# Fitting an antibody Fv to a UPF0033 protein

The target is a small UPF0033 domain-containing protein from Aureimonas. The site in question spans a helix, the loop that follows it, and nearby strand and tail residues. It is a chemically mixed surface, where glutamates and arginines sit beside nonpolar proline rings.

Target sequence: MTAEGLDRKSAEANKGAARGETDLCGRLDLRGLKCPLPALRTRKALSRRAPGSRLSVLADDPLAPLDLAHLCRMEGHEAEPPVTLEGGGWRFEITKGERPASAPQ

The binder is an antibody Fv, made of a heavy variable domain (VH) and a light one (VL).

Starting design: VH: QVQLQQSGPRLVRPSQTLSLTCAISGDSISNSDYRWSWIRQSPSRGLEWLGKTPGRSRRGNYYAVSVKSRITVNPDTSRNQFTLQLNSVTPEDTALYYCARAEMGGPMIYIFAYWGQGTLVTVSS VL: QSALTQPASVSGSPGQSITISCTGTSSDIGRYNYVSWYQQHPDKAPKVLLYDNSQRPSGVSSRFSGSKSGNTASLTISGLQAEDQADYHCSSPAGVGIYVFGGGTKLTVL

Here is the predicted structure of the unmutated complex.
């Protein structure tokens, strides 16, 4: 699996899925992508996951820490602080938030 | 300018529930830029973060492992306040209790920049 | 639980530099780059001195500086002044949504 897997359509059989973001392993490698793609792809992946589930995101665009923090704050997700990867970039562990019901029961 | 005003009893008997309130003025508890925390201080343990709420509901609360089985933090948006409830207290829960607003530092909300005035709670029979 | 370790006390004379250490683990300080430091005078709530290991909020003197190496963060106070006599606390994230503090250091200015 690679960030360029979305750019490399030829990686067919071994990847299997054209949708990437529906991968149940909970990992999304976005290294090599630049603003705004890391945030857009992360939002899309989170929209398809159950509340409370975790998504691990790898990214190396210098704006990614700020963009992903903003995404989590605006959409109600909680993230571990970015963890610096050896060789550059970060890993973001994100827990999908729950939209509040109309009133707490 | 935001202010955090604490209230609640200063003496609690062992096995009872400690309850404290933090009233917010100058900002909304529902502001998604912040997290609202309880932190306590004792001579033996120093500062100890207890838990936080995102403010709109409890569904994003996080609690310290040490108190997780006994703690609840309840936001109340209609009164613009949040409460600490700590069940089954012992003398080890005697401490100076603070509420605090956590603010953005870099890519996350973790800087405790505004604090309530503190409430010394004694747990004693 | 992962409490951060600080010396119980440190002392120095006016004009000197002192350093306060804060040692954690690979699950907190060693994992993240978000150490914060707080100054607390008697009968007062803590006040933010540093965040993101070394960044100063507006209004905090440049005499306060911070660094981190491995599992240890350090607060350095240069040009020590009488008003620096206070308790100093470090803090770090320790997982998703959770935080830990150090035990605190009492600084005495002699």

Residues are numbered sequentially along each chain, not by an antibody numbering scheme. Every structure here is a computed model, and every outcome is a prediction from such models, not a measurement.

In the starting complex, VH Asp33 forms a salt bridge with target Arg73, while VH Arg35 and Lys52 pair with target Glu78. The binder's CDR-H3 and VL loops gather around target Glu80, Pro81 and Pro82. Each variant carries one new mutation and is compared with the parent, meaning the best design so far.

## CDR-H3 and the target helix

What happens when a methionine becomes glutamine in VH M104Q? The variant ranks far worse, and the parent stays. VH Met104 rests against target Arg73, whose charged tip sits on a hydrocarbon stem that can pack with nonpolar groups. Glutamine has a similar length but ends in a polar amide, which may suit that role poorly. The variant cannot be placed reliably on the target, so this inference rests on the parent's contacts.

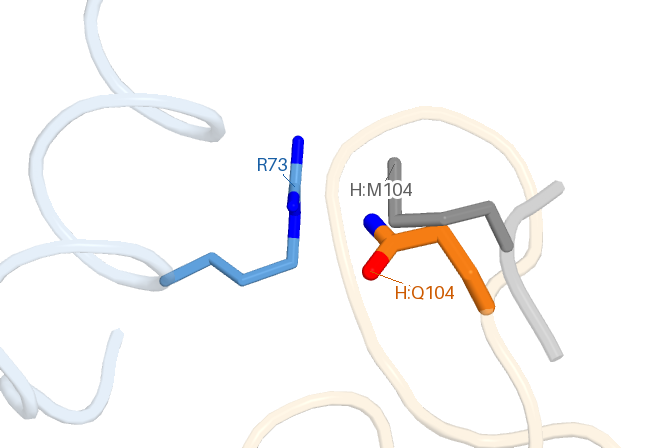
VH M104Q beside target Arg73, with the old side chain in gray, the new one in orange and the target in blue. Throughout, dashed lines are the polar contacts of just the one model drawn; the discussion ignores those that don't recur across predictions.

How does tryptophan fare at the same position, in VH M104W? It ranks about the same, so methionine is retained. The indole keeps the contact with target Arg73 and also reaches Ala69 on the helix. Together with the glutamine result, this suggests that the position needs a largely nonpolar surface but gains little from a bigger one.

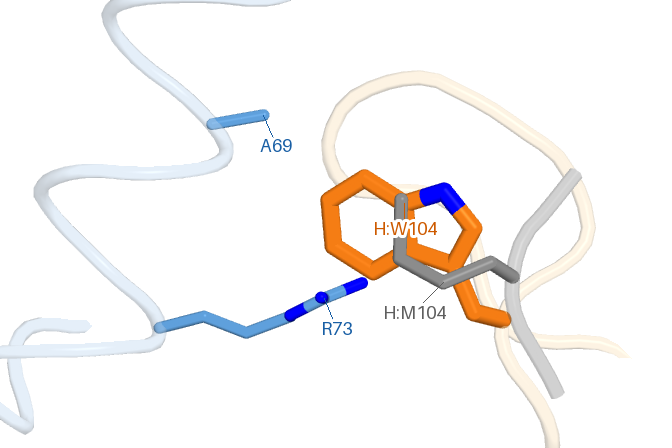
VH M104W with target Ala69 and Arg73.

## Around the proline pair and the helix

What does trimming a CDR-L1 tyrosine do, in VL Y34S? The modelled interaction gets weaker, and the mutation is dropped. VL Tyr34 lies against target Pro81 and Pro82, and aromatic faces are generally good partners for proline rings. No dependable binding geometry emerges for the variant, but serine is probably too small and polar to cover that patch.

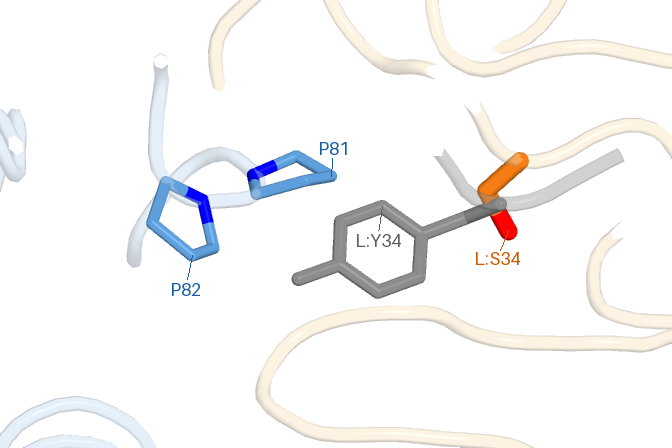
VL Y34S with target Pro81 and Pro82.

And enlarging a CDR-H3 isoleucine, in VH I109W? The predicted effect is negative, so isoleucine stays. In the parent, VH Ile109 only grazes target Arg73, and with tryptophan the model finds no convincing arrangement. A light contact need not mean spare room: the rigid indole may crowd the interface or disturb its own loop.

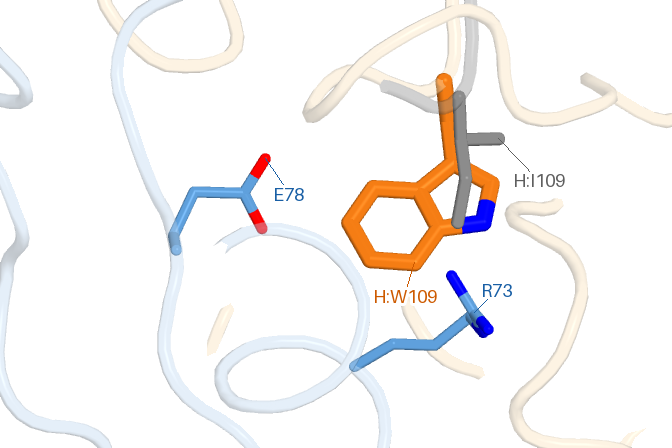
VH I109W laid onto the parent's pose, with target Arg73 and Glu78.

## Arginines in CDR-L1 and CDR-H2

Does exchanging a charge for a hydrocarbon matter in VL R31L? The ranking is essentially unchanged, and the parent keeps its arginine. VL Arg31 has mixed surroundings: it forms a salt bridge with target Glu80 and leans on Val83, but also sits near the like charge of target Arg91. Leucine just brushes Val83, and the binder adopts a different pose. Losing an attraction and a repulsion together may roughly cancel out, though the new pose makes that reading uncertain.

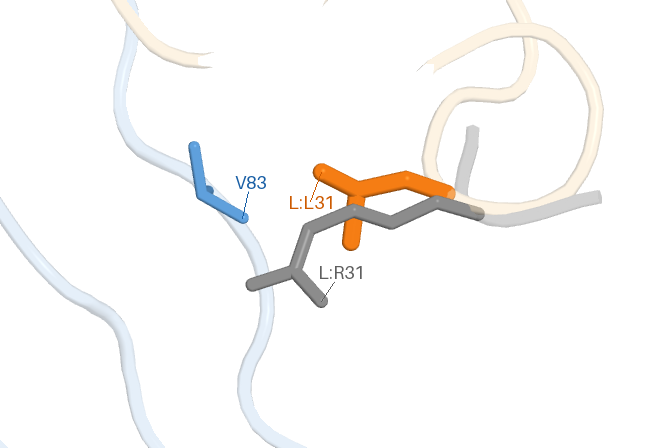
VL R31L near target Val83, with the parent laid onto the variant's pose.

What about cutting back a CDR-H2 arginine, in VH R59A? This variant ranks better and becomes the parent. VH Arg59 packs against target Glu98 and forms a salt bridge with it, whereas alanine hardly reaches that residue. The binder shifts, and VH Met108 gains a contact with target Pro82. An exposed salt bridge can be worth little once both partners give up water and mobility, so a plausible reading is that the shorter side chain permits a better overall fit.

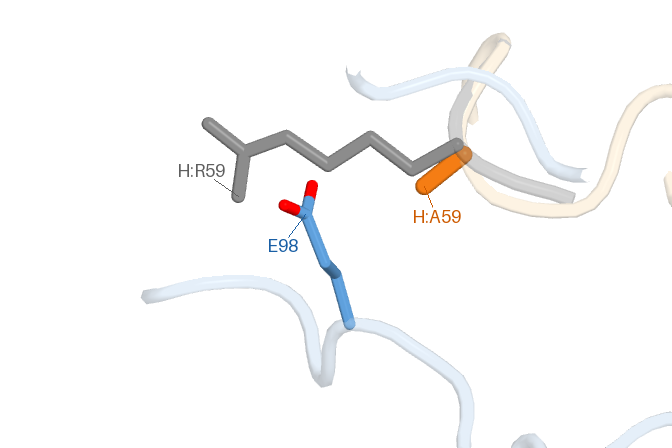
VH R59A near target Glu98, with the parent laid onto the variant's pose.

How does the neighbouring arginine respond to VH R58G? The modelled interaction gets stronger, and the new parent carries VH R58G/R59A. VH Arg58 makes only a glancing contact with target Glu12. After another shift in pose, the glycine makes an equally faint one with target Glu98. These contacts do not explain the gain. Glycine's backbone freedom, or simply its lack of bulk, may help the loop settle.

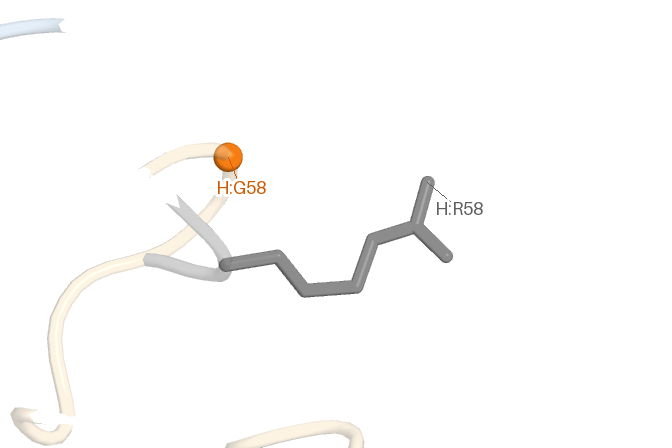
VH R58G, with the parent laid onto the variant's pose and no target residue near enough to be drawn.

What follows from reversing the CDR-L1 charge with VL R31E? The predicted effect is strongly negative, and arginine remains. Glutamate could in principle attract target Arg91, but it also replaces the salt bridge to target Glu80 with a like charge. The variant has no trustworthy pose, so repulsion from this acidic loop is a likely cause rather than a demonstrated one. It would explain why uncharged leucine is tolerated in the starting design.

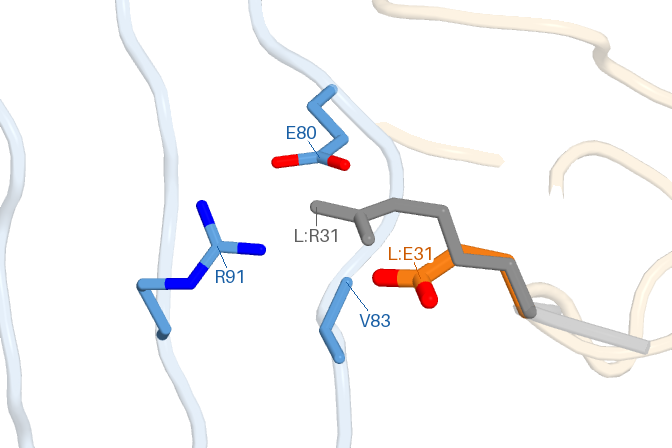
VL R31E laid onto the parent's pose, with target Glu80, Val83 and Arg91.

## The CDR-H3 tip and the CDR-H2 edge

How does valine compare with proline in VH P107V? It ranks far worse and is not kept. VH Pro107 touches both target Pro65 on the helix and Pro82 in the loop, while valine holds only Pro65. Elsewhere, VH Tyr62 picks up target Thr95, but VL Tyr32 loses target Val83. Proline restricts the backbone as well as offering a nonpolar ring, so it probably shapes CDR-H3 to meet both parts of the site.

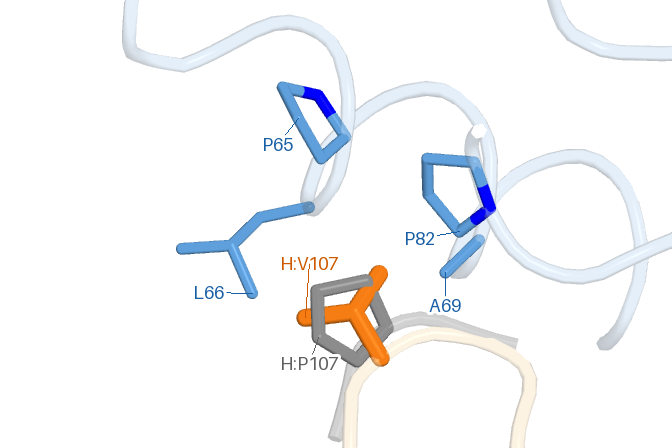
VH P107V with target Pro65, Leu66, Ala69 and Pro82.

What does an aromatic ring bring to CDR-H2 in VH S57Y? The modelled interaction gets much weaker, so serine stays. VH Ser57 has no consistent partner on the target. Tyrosine spreads across target Glu75, Gly76 and the stretch from Gly97 to Pro100, and its backbone hydrogen bonds to that of Glu98. Meanwhile, VH Tyr62 loses its contact with target Glu78. The new contacts alone would not suggest this result. Perhaps the ring screens acidic groups from water or disturbs the fit around Glu78.

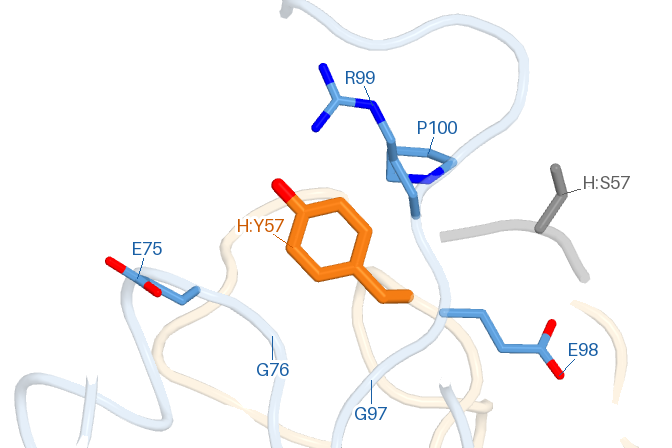
VH S57Y with target Glu75, Gly76 and Gly97 through Pro100, the parent laid onto the variant's pose.

What happens with tryptophan at the CDR-H3 tip, in VH M108W? The variant ranks far worse, leaving the parent in place. In this parent's pose, VH Met108 nestles among target Leu68, Ala69, Ala79, Glu80, Pro82 and Phe92. Tryptophan keeps those neighbours, adds target Pro65 and Pro81, and hydrogen bonds to the Pro65 backbone. However, the binder moves, separating VH Pro107 from target Pro65 and VH Ile109 from target Pro81. The large ring seems to gain its contacts at the expense of the surrounding loop.

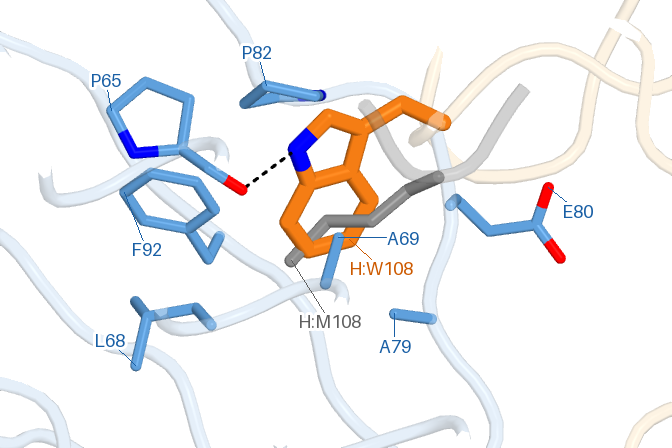
VH M108W among target Pro65, Leu68, Ala69, Ala79, Glu80, Pro82 and Phe92.

Does tyrosine behave differently, in VH M108Y? Its predicted effect is also strongly negative, and it is set aside. Tyrosine occupies much the same hollow as methionine and hydrogen bonds to the backbone of target Pro65 and Ala69. As the pose shifts, VH Pro107 again leaves target Pro65. The salt bridge from VH Asp33 to target Arg73 goes too, as does the hydrogen bond from VL Tyr32 to target Glu80. Both aromatic variants suggest that bulk here pushes other contacts out of register.

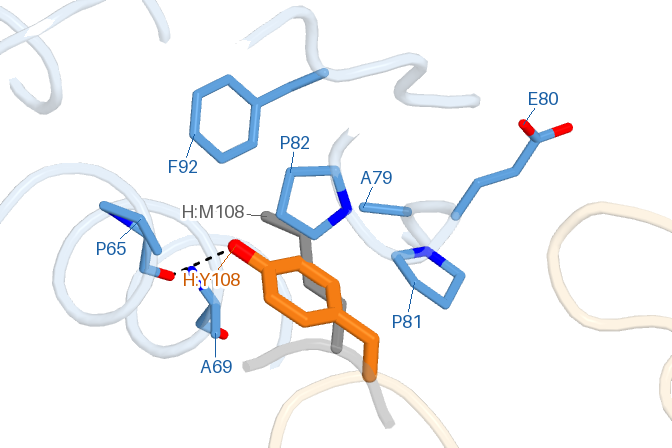
VH M108Y among target Pro65, Ala69, Ala79, Glu80, Pro81, Pro82 and Phe92.

## CDR-H1 and CDR-L1

Does histidine make a difference in CDR-H1, in VH S30H? The predicted effect is neutral, and the mutation is not carried forward. Neither serine nor histidine makes a persistent contact with the target, which fits a position outside the working interface.

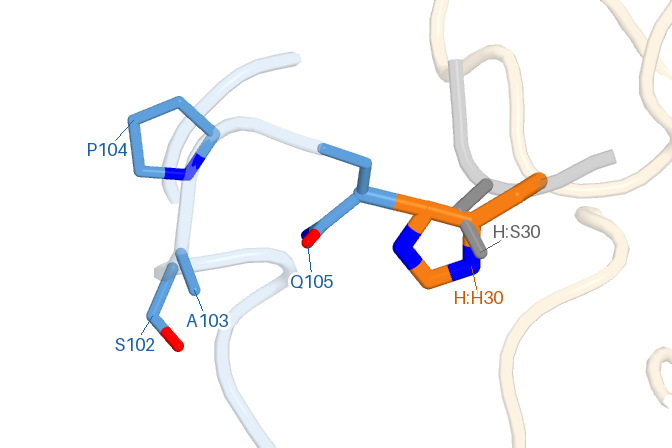
VH S30H with target Ser102, Ala103, Pro104 and Gln105.

What about an aromatic residue in CDR-L1, in VL R31F? The modelled interaction gets far weaker, so the parent is unchanged. Phenylalanine cannot reproduce the arginine's salt bridge to target Glu80, and the variant's placement is too uncertain to show whether it covers target Val83. Lost charge alone is an incomplete explanation, given the leucine result. The rigid ring may fit poorly, or this parent may depend more on the salt bridge than the starting design does.

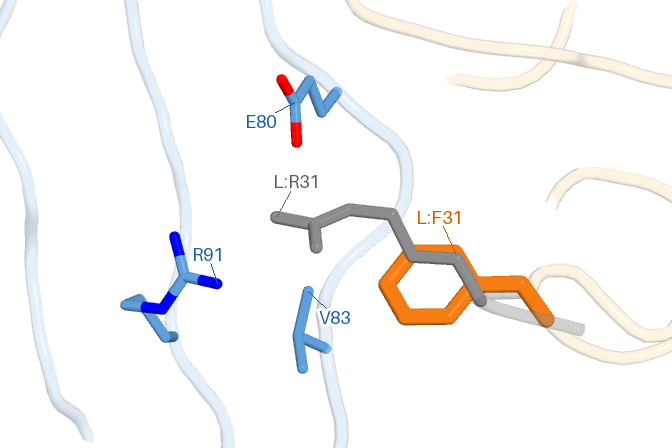
VL R31F with target Glu80, Val83 and Arg91.

## Between the target's helix and loop

How does a short, branched side chain fare in VH M108V? The variant ranks better and becomes the parent. Valine gives up the methionine's reach toward target Leu68 and Phe92 and rests on Pro81 instead. With the accompanying shift, VH Ala59 meets target His77, VH Pro107 meets target Leu66, and VH Ile109 trades target Pro81 for Arg73. VL Val96 loses target Ala79. Set beside tryptophan and tyrosine, this suggests that a compact residue lets the surrounding loops sit better, and that this outweighs filling the hollow.

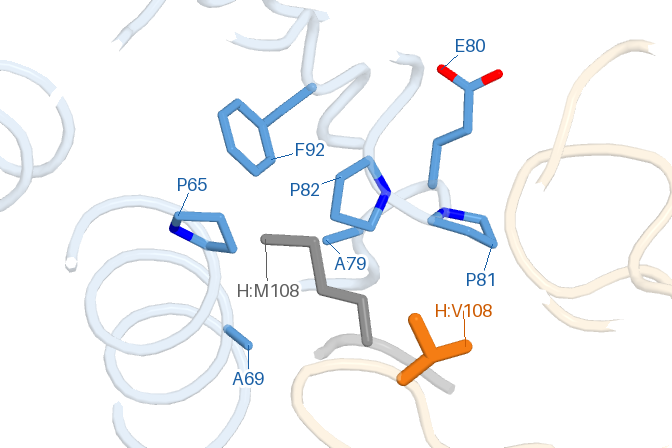
VH M108V with target Pro65, Ala69, Ala79, Glu80, Pro81, Pro82 and Phe92.

## The interface as a whole

The best design in the series is VH R58G/R59A/M108V, with VL unchanged. It ranks far better than the start, and its interface is predicted with confidence.

Final design: VH: QVQLQQSGPRLVRPSQTLSLTCAISGDSISNSDYRWSWIRQSPSRGLEWLGKTPGRSGAGNYYAVSVKSRITVNPDTSRNQFTLQLNSVTPEDTALYYCARAEMGGPVIYIFAYWGQGTLVTVSS VL: QSALTQPASVSGSPGQSITISCTGTSSDIGRYNYVSWYQQHPDKAPKVLLYDNSQRPSGVSSRFSGSKSGNTASLTISGLQAEDQADYHCSSPAGVGIYVFGGGTKLTVL

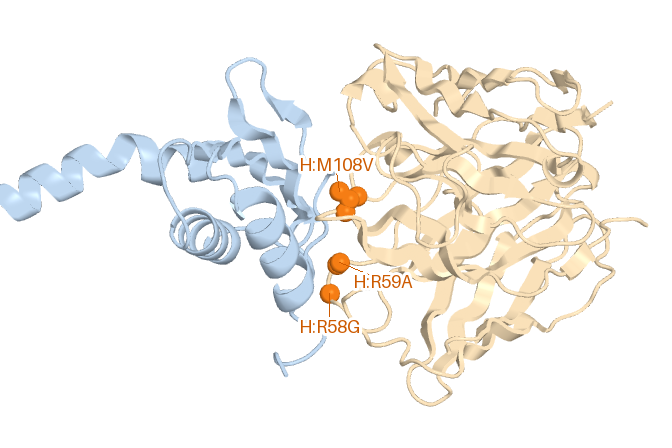
The final complex, with the target in pale blue, the binder in pale orange and the side chains that differ from the start as orange spheres.

The predictions favor a binder that meets the site's charges while covering its prolines. Target Arg73 takes an acidic partner, VH Asp33, with nonpolar support from VH Ile109 and from methionine or tryptophan at VH 104. Target Glu78 takes the basic VH Arg35 and Lys52, although no variant tests the salt bridges to Arg73 or Glu78 directly. Target Glu80 pairs with VL Arg31 and Tyr32. Over target Pro65, Pro81 and Pro82, the models prefer an aromatic ring at VL 34, proline at VH 107 and a compact nonpolar residue at VH 108.

In CDR-H2, they favor small residues that allow a close approach. In the final model, VH Gly58 and Ala59 form backbone-to-backbone hydrogen bonds with target Glu98 and Gly76, respectively.

The predictions argue against large aromatics at VH 57, 108 and 109, glutamine at VH 104, serine at VL 34, and glutamate or phenylalanine at VL 31. On this target, they favor side chains that let the whole interface sit well over those that collect the most contacts of their own.